Shaping a nanobody against an anti-sigma factor antagonist

The target is an anti-sigma factor antagonist from Streptomycetaceae, or possibly one domain of it: MEQTLAVTLDQRGGLTVLTLVGDIDHDTRPLLDGLLTRLPDPPGRIRVDMRGVPFMDSAGLHFLVELRRRQTTSGADVPTLVGVQEQPAGVLQLSGLDALLGIAA

The starting nanobody is: QVQLVESGGGLVQPGGSLRLSCVDSRSTLDNYILNWYRQAPGKERELVAALLPEDYAEYADSVKGRFTISRDNAKNTVYLQMRDLKPEDTAVYYCNLFHLKRLEAAPWGQGTQVTVSS

Co-folded model of the target and the binder:
Amino acid sequence: MEQTLAVTLDQRGGLTVLTLVGDIDHDTRPLLDGLLTRLPDPPGRIRVDMRGVPFMDSAGLHFLVELRRRQTTSGADVPTLVGVQEQPAGVLQLSGLDALLGIAA
Amino acid sequence: QVQLVESGGGLVQPGGSLRLSCVDSRSTLDNYILNWYRQAPGKERELVAALLPEDYAEYADSVKGRFTISRDNAKNTVYLQMRDLKPEDTAVYYCNLFHLKRLEAAPWGQGTQVTVSS
Repeated sequence: MEQTLAVTLDQRGGLTVLTLVGDIDHDTRPLLDGLLTRLPDPPGRIRVDMRGVPFMDSAGLHFLVELRRRQTTSGADVPTLVGVQEQPAGVLQLSGLDALLGIAA
Repeated sequence: QVQLVESGGGLVQPGGSLRLSCVDSRSTLDNYILNWYRQAPGKERELVAALLPEDYAEYADSVKGRFTISRDNAKNTVYLQMRDLKPEDTAVYYCNLFHLKRLEAAPWGQGTQVTVSS
């Protein structure tokens, strides 16, 4: 495997935890699109663990927006991000999308 | 550099409507996230609406169902249609552009004042 992003989906009761490790960019977007197809239907709560993500660009923003849209159109809570590092936090802040997602310590 | 000019604000009664405009005379709206923010006296600036490529709109909970963000590419203009206005919507409104390739936000404009009072 030559991909720089690892994705893990773990389900526990009504919570799905998406763990991302590595850079999120255009090259890794197909992994994220694939992850969206594996989410439970109907959806439960979603937590995105970004402790292992030092960098993201617009591909990350598109993924998070799509995840949010999926949750809200189904009447579920917005996703919560945990462990957001400095660079991804800056991208969320500059784009304004940090206000539209759950952000936890 | 990019110069954002907001307009369309004013004084309106509760329940009224306004349409805000934001124009960028020097760039197309492609490859940007298009945002509206607002700032009331003594408060931090807060996101009100965002328009992603392909016209995917996102809204703050406080304005969902009442505000609509849109764009007119031919005029390089971003709009915020505000309906059912409330005193809590009183603020200076700013548009903002975030460039998807450069990962940068445009400088803030002067904003346009919206005042909702009886």

All structures and outcomes here are computed, and none has been checked by experiment. Numbering is sequential along each chain, not by an antibody scheme, and residues are the binder's unless marked as the target's.

The nanobody sits on a mostly helical surface. In CDR1, N35 hydrogen bonds to the backbone of target S95, while framework L47 rests on target A99 and L100. In CDR2, L52 meets target V65, Y56 lies against target R69, and E58 forms a salt bridge with target R68. In CDR3, F98 covers target L94 and S95, L100 meets target S58, and L103 meets target D57.

What does I33V/L52I/Y59N do? It is predicted to impair binding, so the start remains the current lead. V33 settles against target S95, I52 adds target L61 and L97, and N59 in CDR2 grazes target L100. These added contacts do not explain the decline.

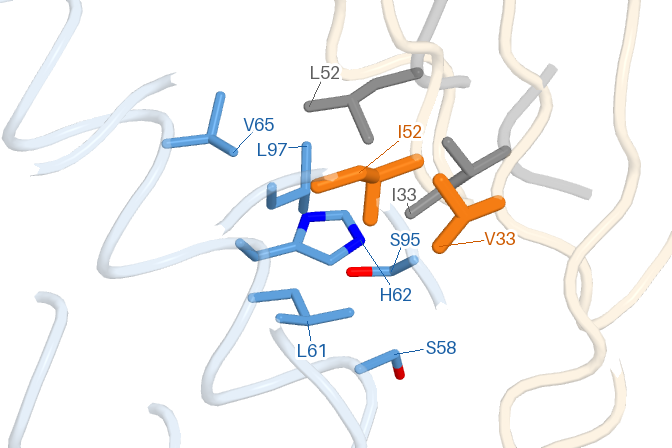
L52I and I33V near target L61, V65, S95 and L97, with old side chains gray, new ones orange and target residues blue. Dashes in these pictures mark polar contacts in a single prediction; the text counts only contacts that most of the models share.

How does L52H/F98L fare? Computed binding goes far down. The variant cannot be placed reliably on the target. A more polar residue by target V65 or the missing ring by target L94 could be responsible.

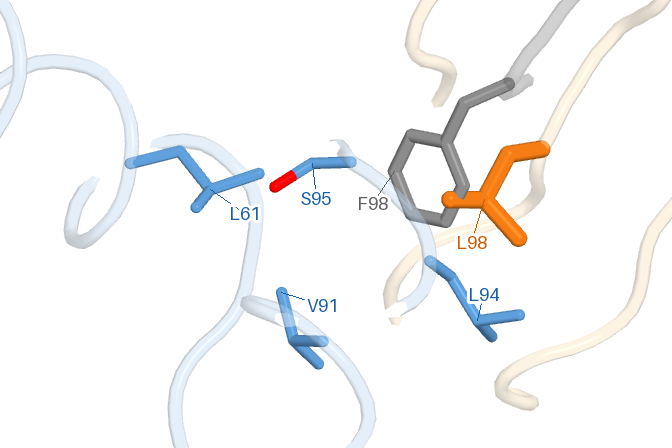
F98L near target L61, V91, L94 and S95.

What about I33E/L52R/Y56H? This variant is predicted to bind far worse. Its position on the target is uncertain, but it puts charges where I33 and L52 faced target L61, V65 and L97, a nonpolar patch where burying them is probably costly.

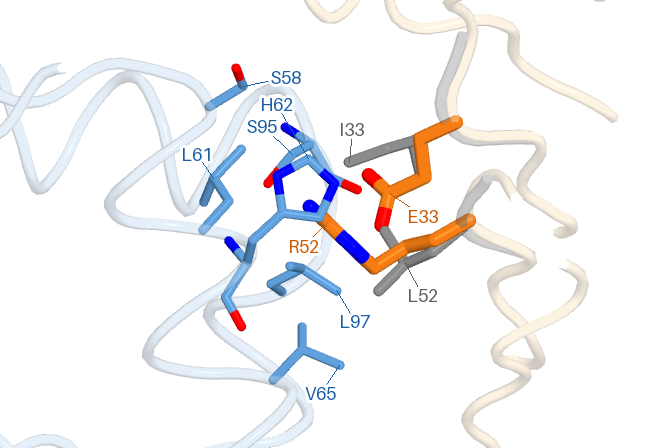
L52R and I33E, laid onto the earlier design's pose, near target L61, V65 and L97.

What follows from P53L/L100H? Computed binding goes up, and this becomes the current lead. In CDR2, P53 had no lasting contact, whereas L53 reaches target H62. H100 only brushes target S58 and L61. Nearby, L52 gains target L97 and L100, and Y56 hydrogen bonds to target R68. The longer reach at 53 may be the benefit, though neither change is isolated.

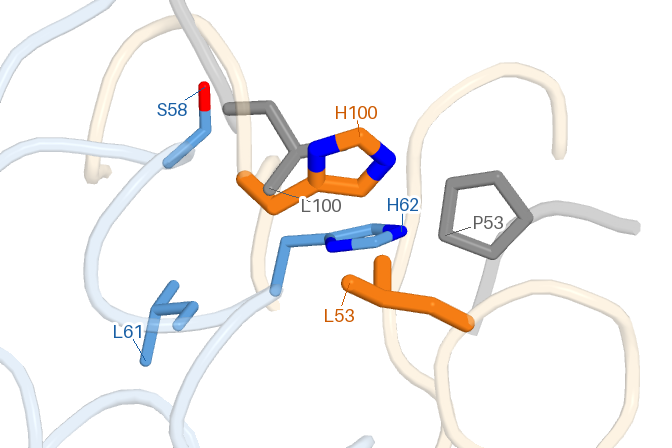
P53L and L100H beside target S58, L61 and H62.

How does L103G affect the design? It is predicted to impair binding severely. The leucine lay against target D57 and V91, and without it no dependable binding arrangement emerges. Glycine removes that packing and may also loosen CDR3.

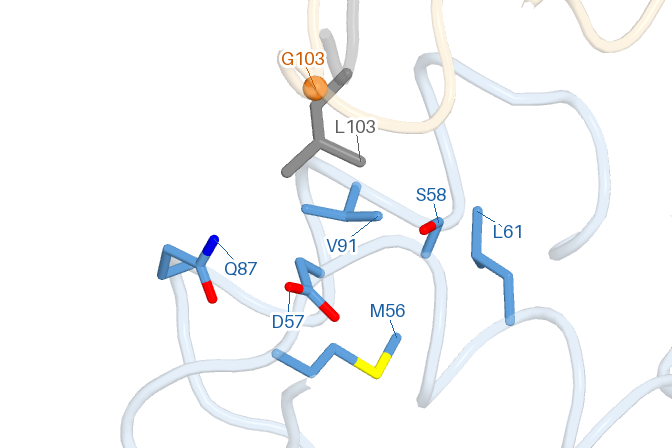
L103G near target D57, S58 and V91.

And L53F? The design is predicted to bind better, and F53 is carried forward. Leucine met target H62, while phenylalanine spans target L61, H62 and V65. The broad ring seems to cover this helix face well enough to outweigh losing the hydrogen bond from Y56 to target R68.

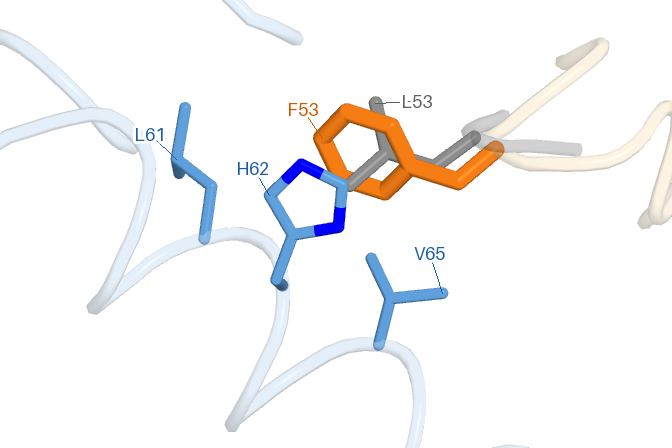
L53F beside target L61, H62 and V65.

What happens with L52W/N96E? Computed binding drops sharply. W52 keeps leucine's partners and adds target R68, but E58 loses target L100, and A105 in CDR3 loses target L94. Position 96, also in CDR3, still only skims target L94. Crowding by tryptophan or the new charge could be at fault.

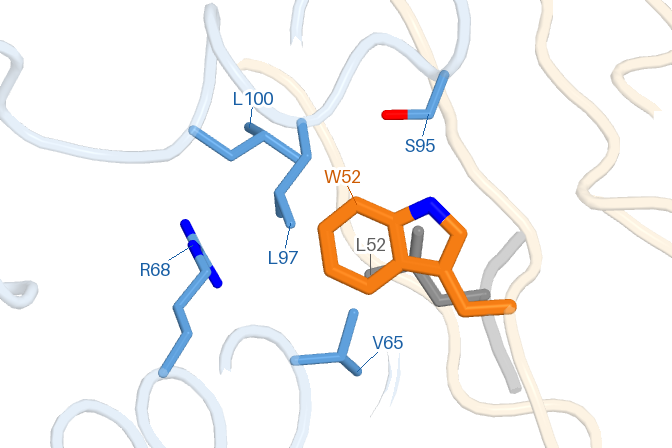
L52W among target V65, R68, L97 and L100.

What does L52R do alone? It is predicted to impair binding. Arginine keeps target V65 and L97 and hydrogen bonds to the backbone of target S95 and G96, but gives up target L100. The new bonds apparently do not repay placing a charge in nonpolar surroundings.

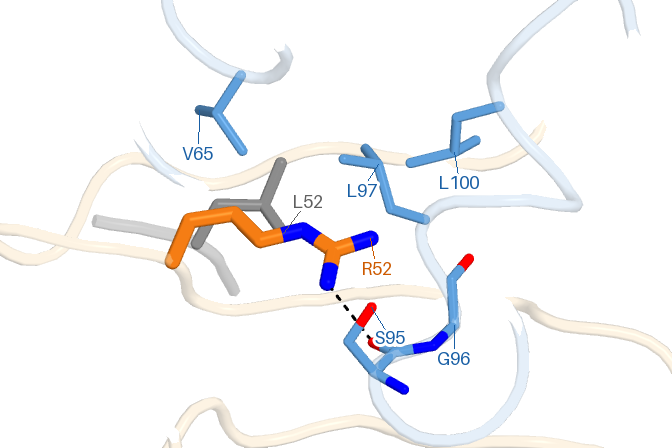
L52R near target V65, S95, G96 and L97.

How does I33L/F53L/N96E compare? It is predicted to bind much worse than the current lead. There is no trustworthy placement to inspect. Undoing F53 probably contributes, given the earlier comparison with leucine, but the effects of the two lightly contacting positions remain unresolved.

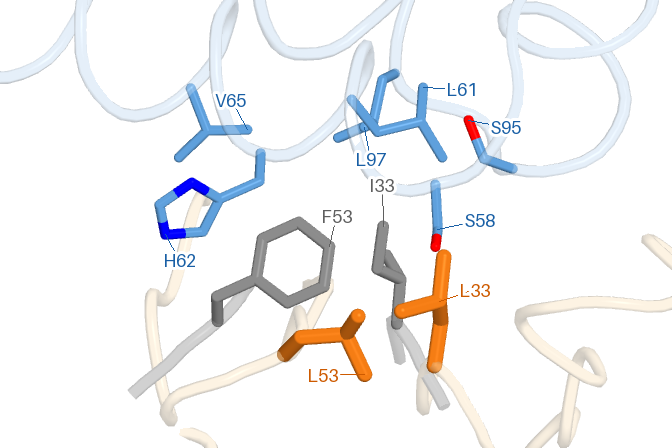
F53L and I33L near target L61, H62, V65 and S95.

What comes of Y32H/H100L/K101V? The combination is predicted to improve binding and becomes the current lead. The restored L100 rests on target S58, as histidine did by this point. Position 32 in CDR1 and position 101 in CDR3 have no consistent target contact before or after, so the contacts leave the gain unexplained.

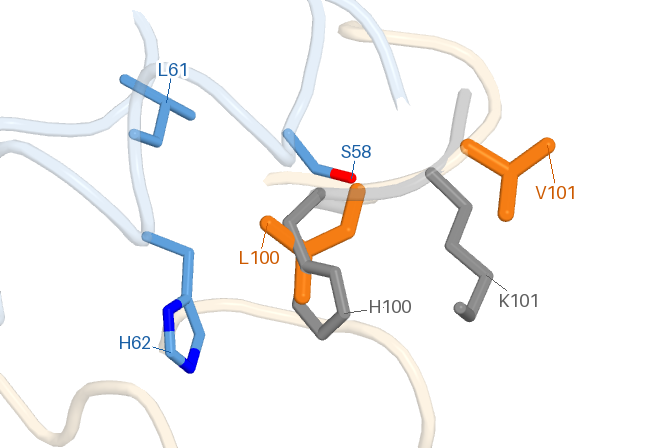
H100L and K101V with target S58, L61 and H62.

Where does Y56F/L100W/L103K take the design? Computed binding goes down. F56 adds target R68, W100 stays on target S58, L52 regains target L100, and E58 hydrogen bonds to target T72. However, K103 only grazes target D57 and its surroundings, so looser packing there may outweigh the additions.

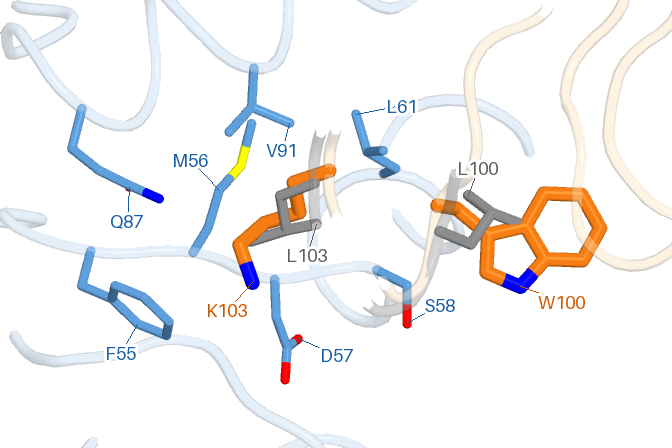
L103K and L100W near target M56, D57, S58 and V91.

What is the effect of E58D? Computed binding is about level, and E58 stays. Aspartate packs less against target R68 but preserves the salt bridge and the contact with target L100, suggesting that charge matters more here than length.

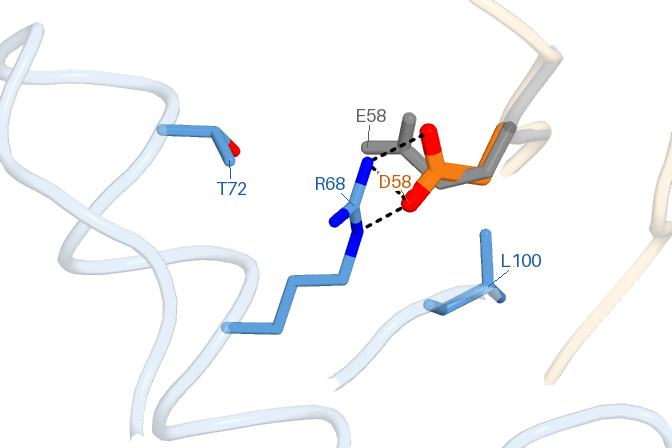
E58D with target R68, T72 and L100.

How does N35P/F53L/F98D turn out? It is predicted to bind far worse. The complex cannot be modelled with confidence, and each change is a plausible cause. Proline lacks the amide that bonded to target S95, leucine covers less helix, and aspartate puts a charge where F98 met target L61 and L94.

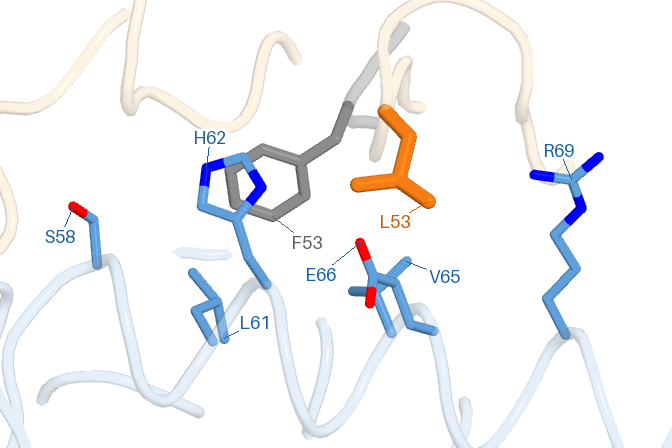
F53L near target L61, H62 and V65.

What about L52Y/E54L/L100I? Computed binding falls steeply. Y52 adds target L97 and L100, but F53 loses target V65, perhaps displaced by the larger neighbor. L54 in CDR2 removes a like charge near target E66 without finding a partner, and I100 keeps target S58. Any relief of repulsion is evidently outweighed.

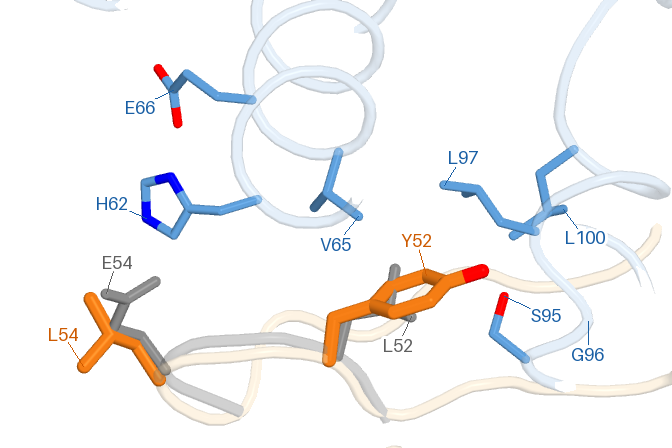
L52Y and E54L near target V65, E66, L97 and L100.

What does N35T/L103Y bring? The pair is predicted to impair binding greatly. Y103 keeps target D57 and adds packing and a backbone hydrogen bond at target S58. The shorter T35 loses the bond to target S95, a plausible cost, although this trial does not clear the tyrosine.

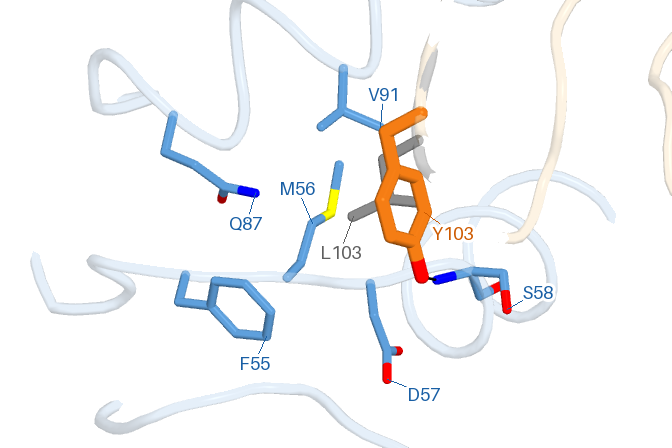
L103Y beside target D57 and S58.

How does F98V fare? Computed binding goes far down. Phenylalanine bridged target L61, L94 and S95, whereas valine reaches only target L94. With nothing else changed, this suggests that being nonpolar is not enough and the position needs the ring's reach.

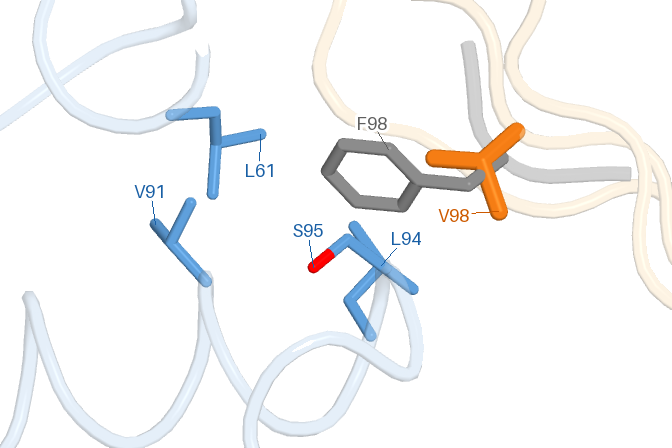
F98V near target L61, L94 and S95.

And N35A/F98L? This design is predicted to bind much worse. A35 cannot make the side-chain hydrogen bond to target S95, and L98 keeps target L94 and S95 but misses target L61. A105 also leaves target L94, while L52 gains target L97. Either change could account for the drop.

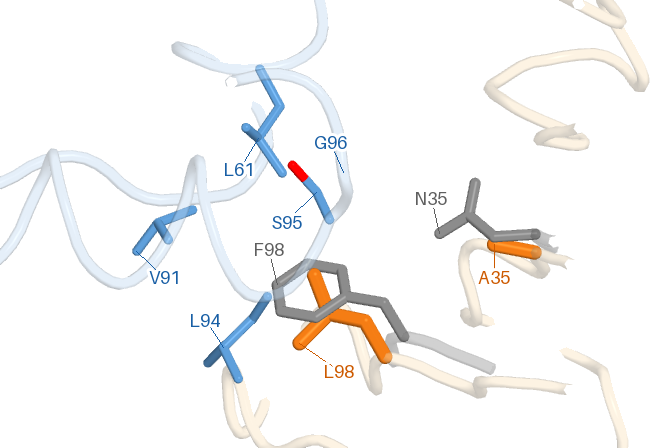
F98L and N35A with target L61, L94 and S95.

What results from I33L/Y56D/L103N? Computed binding declines heavily. L33 remains peripheral, N103 stays on target D57, and D56 trades packing on target V65 and R69 for a salt bridge with the latter. L52 gains target L100, the backbone of binder L100 bonds to target S58, and E54 is no longer close to target E66. Losing nonpolar surface at 56 or 103 may outweigh all this.

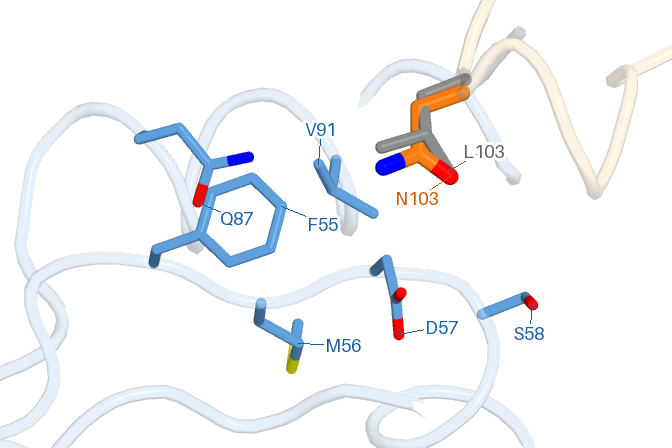
L103N near target M56, D57 and S58.

The best design overall carries Y32H/P53F/K101V and is predicted to bind far better than the start, with a confidently modelled interface. Its sequence is: QVQLVESGGGLVQPGGSLRLSCVDSRSTLDNHILNWYRQAPGKERELVAALLFEDYAEYADSVKGRFTISRDNAKNTVYLQMRDLKPEDTAVYYCNLFHLVRLEAAPWGQGTQVTVSS

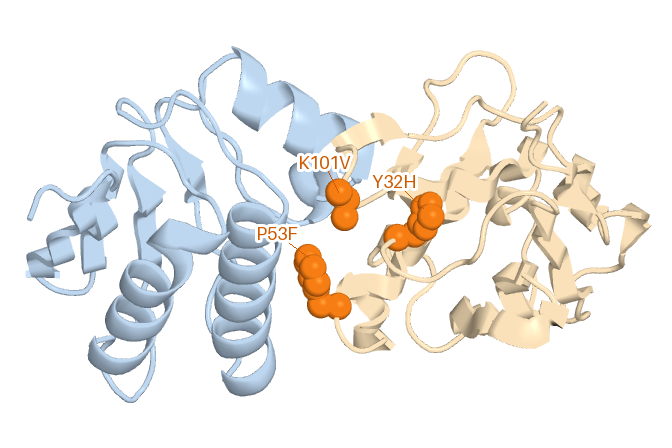
The whole final complex, with the target pale blue, the binder pale orange and side chains that differ from the start as orange spheres.

What does this target want from a binder? The predictions favor aromatic cover for its helices, with F53 over target L61, H62 and V65, and F98 over target L61, L94 and S95. Single changes support both rings. They also favor leucine over arginine at 52, beside target V65, and leucine over glycine at 103, beside target D57. Either acidic residue serves at 58, opposite target R68.

Less directly, the predictions favor keeping N35 for its hydrogen bond to target S95 and Y56 against target V65 and R69. H32, L100 and V101 are supported only as a group. They argue against shrinking 53 or 98, against charge or bulky rings at 52, and against a negative charge at 96, though those rings and that acid appear only alongside other changes. Above all, they discourage trading well-fitted nonpolar packing for extra polar contacts.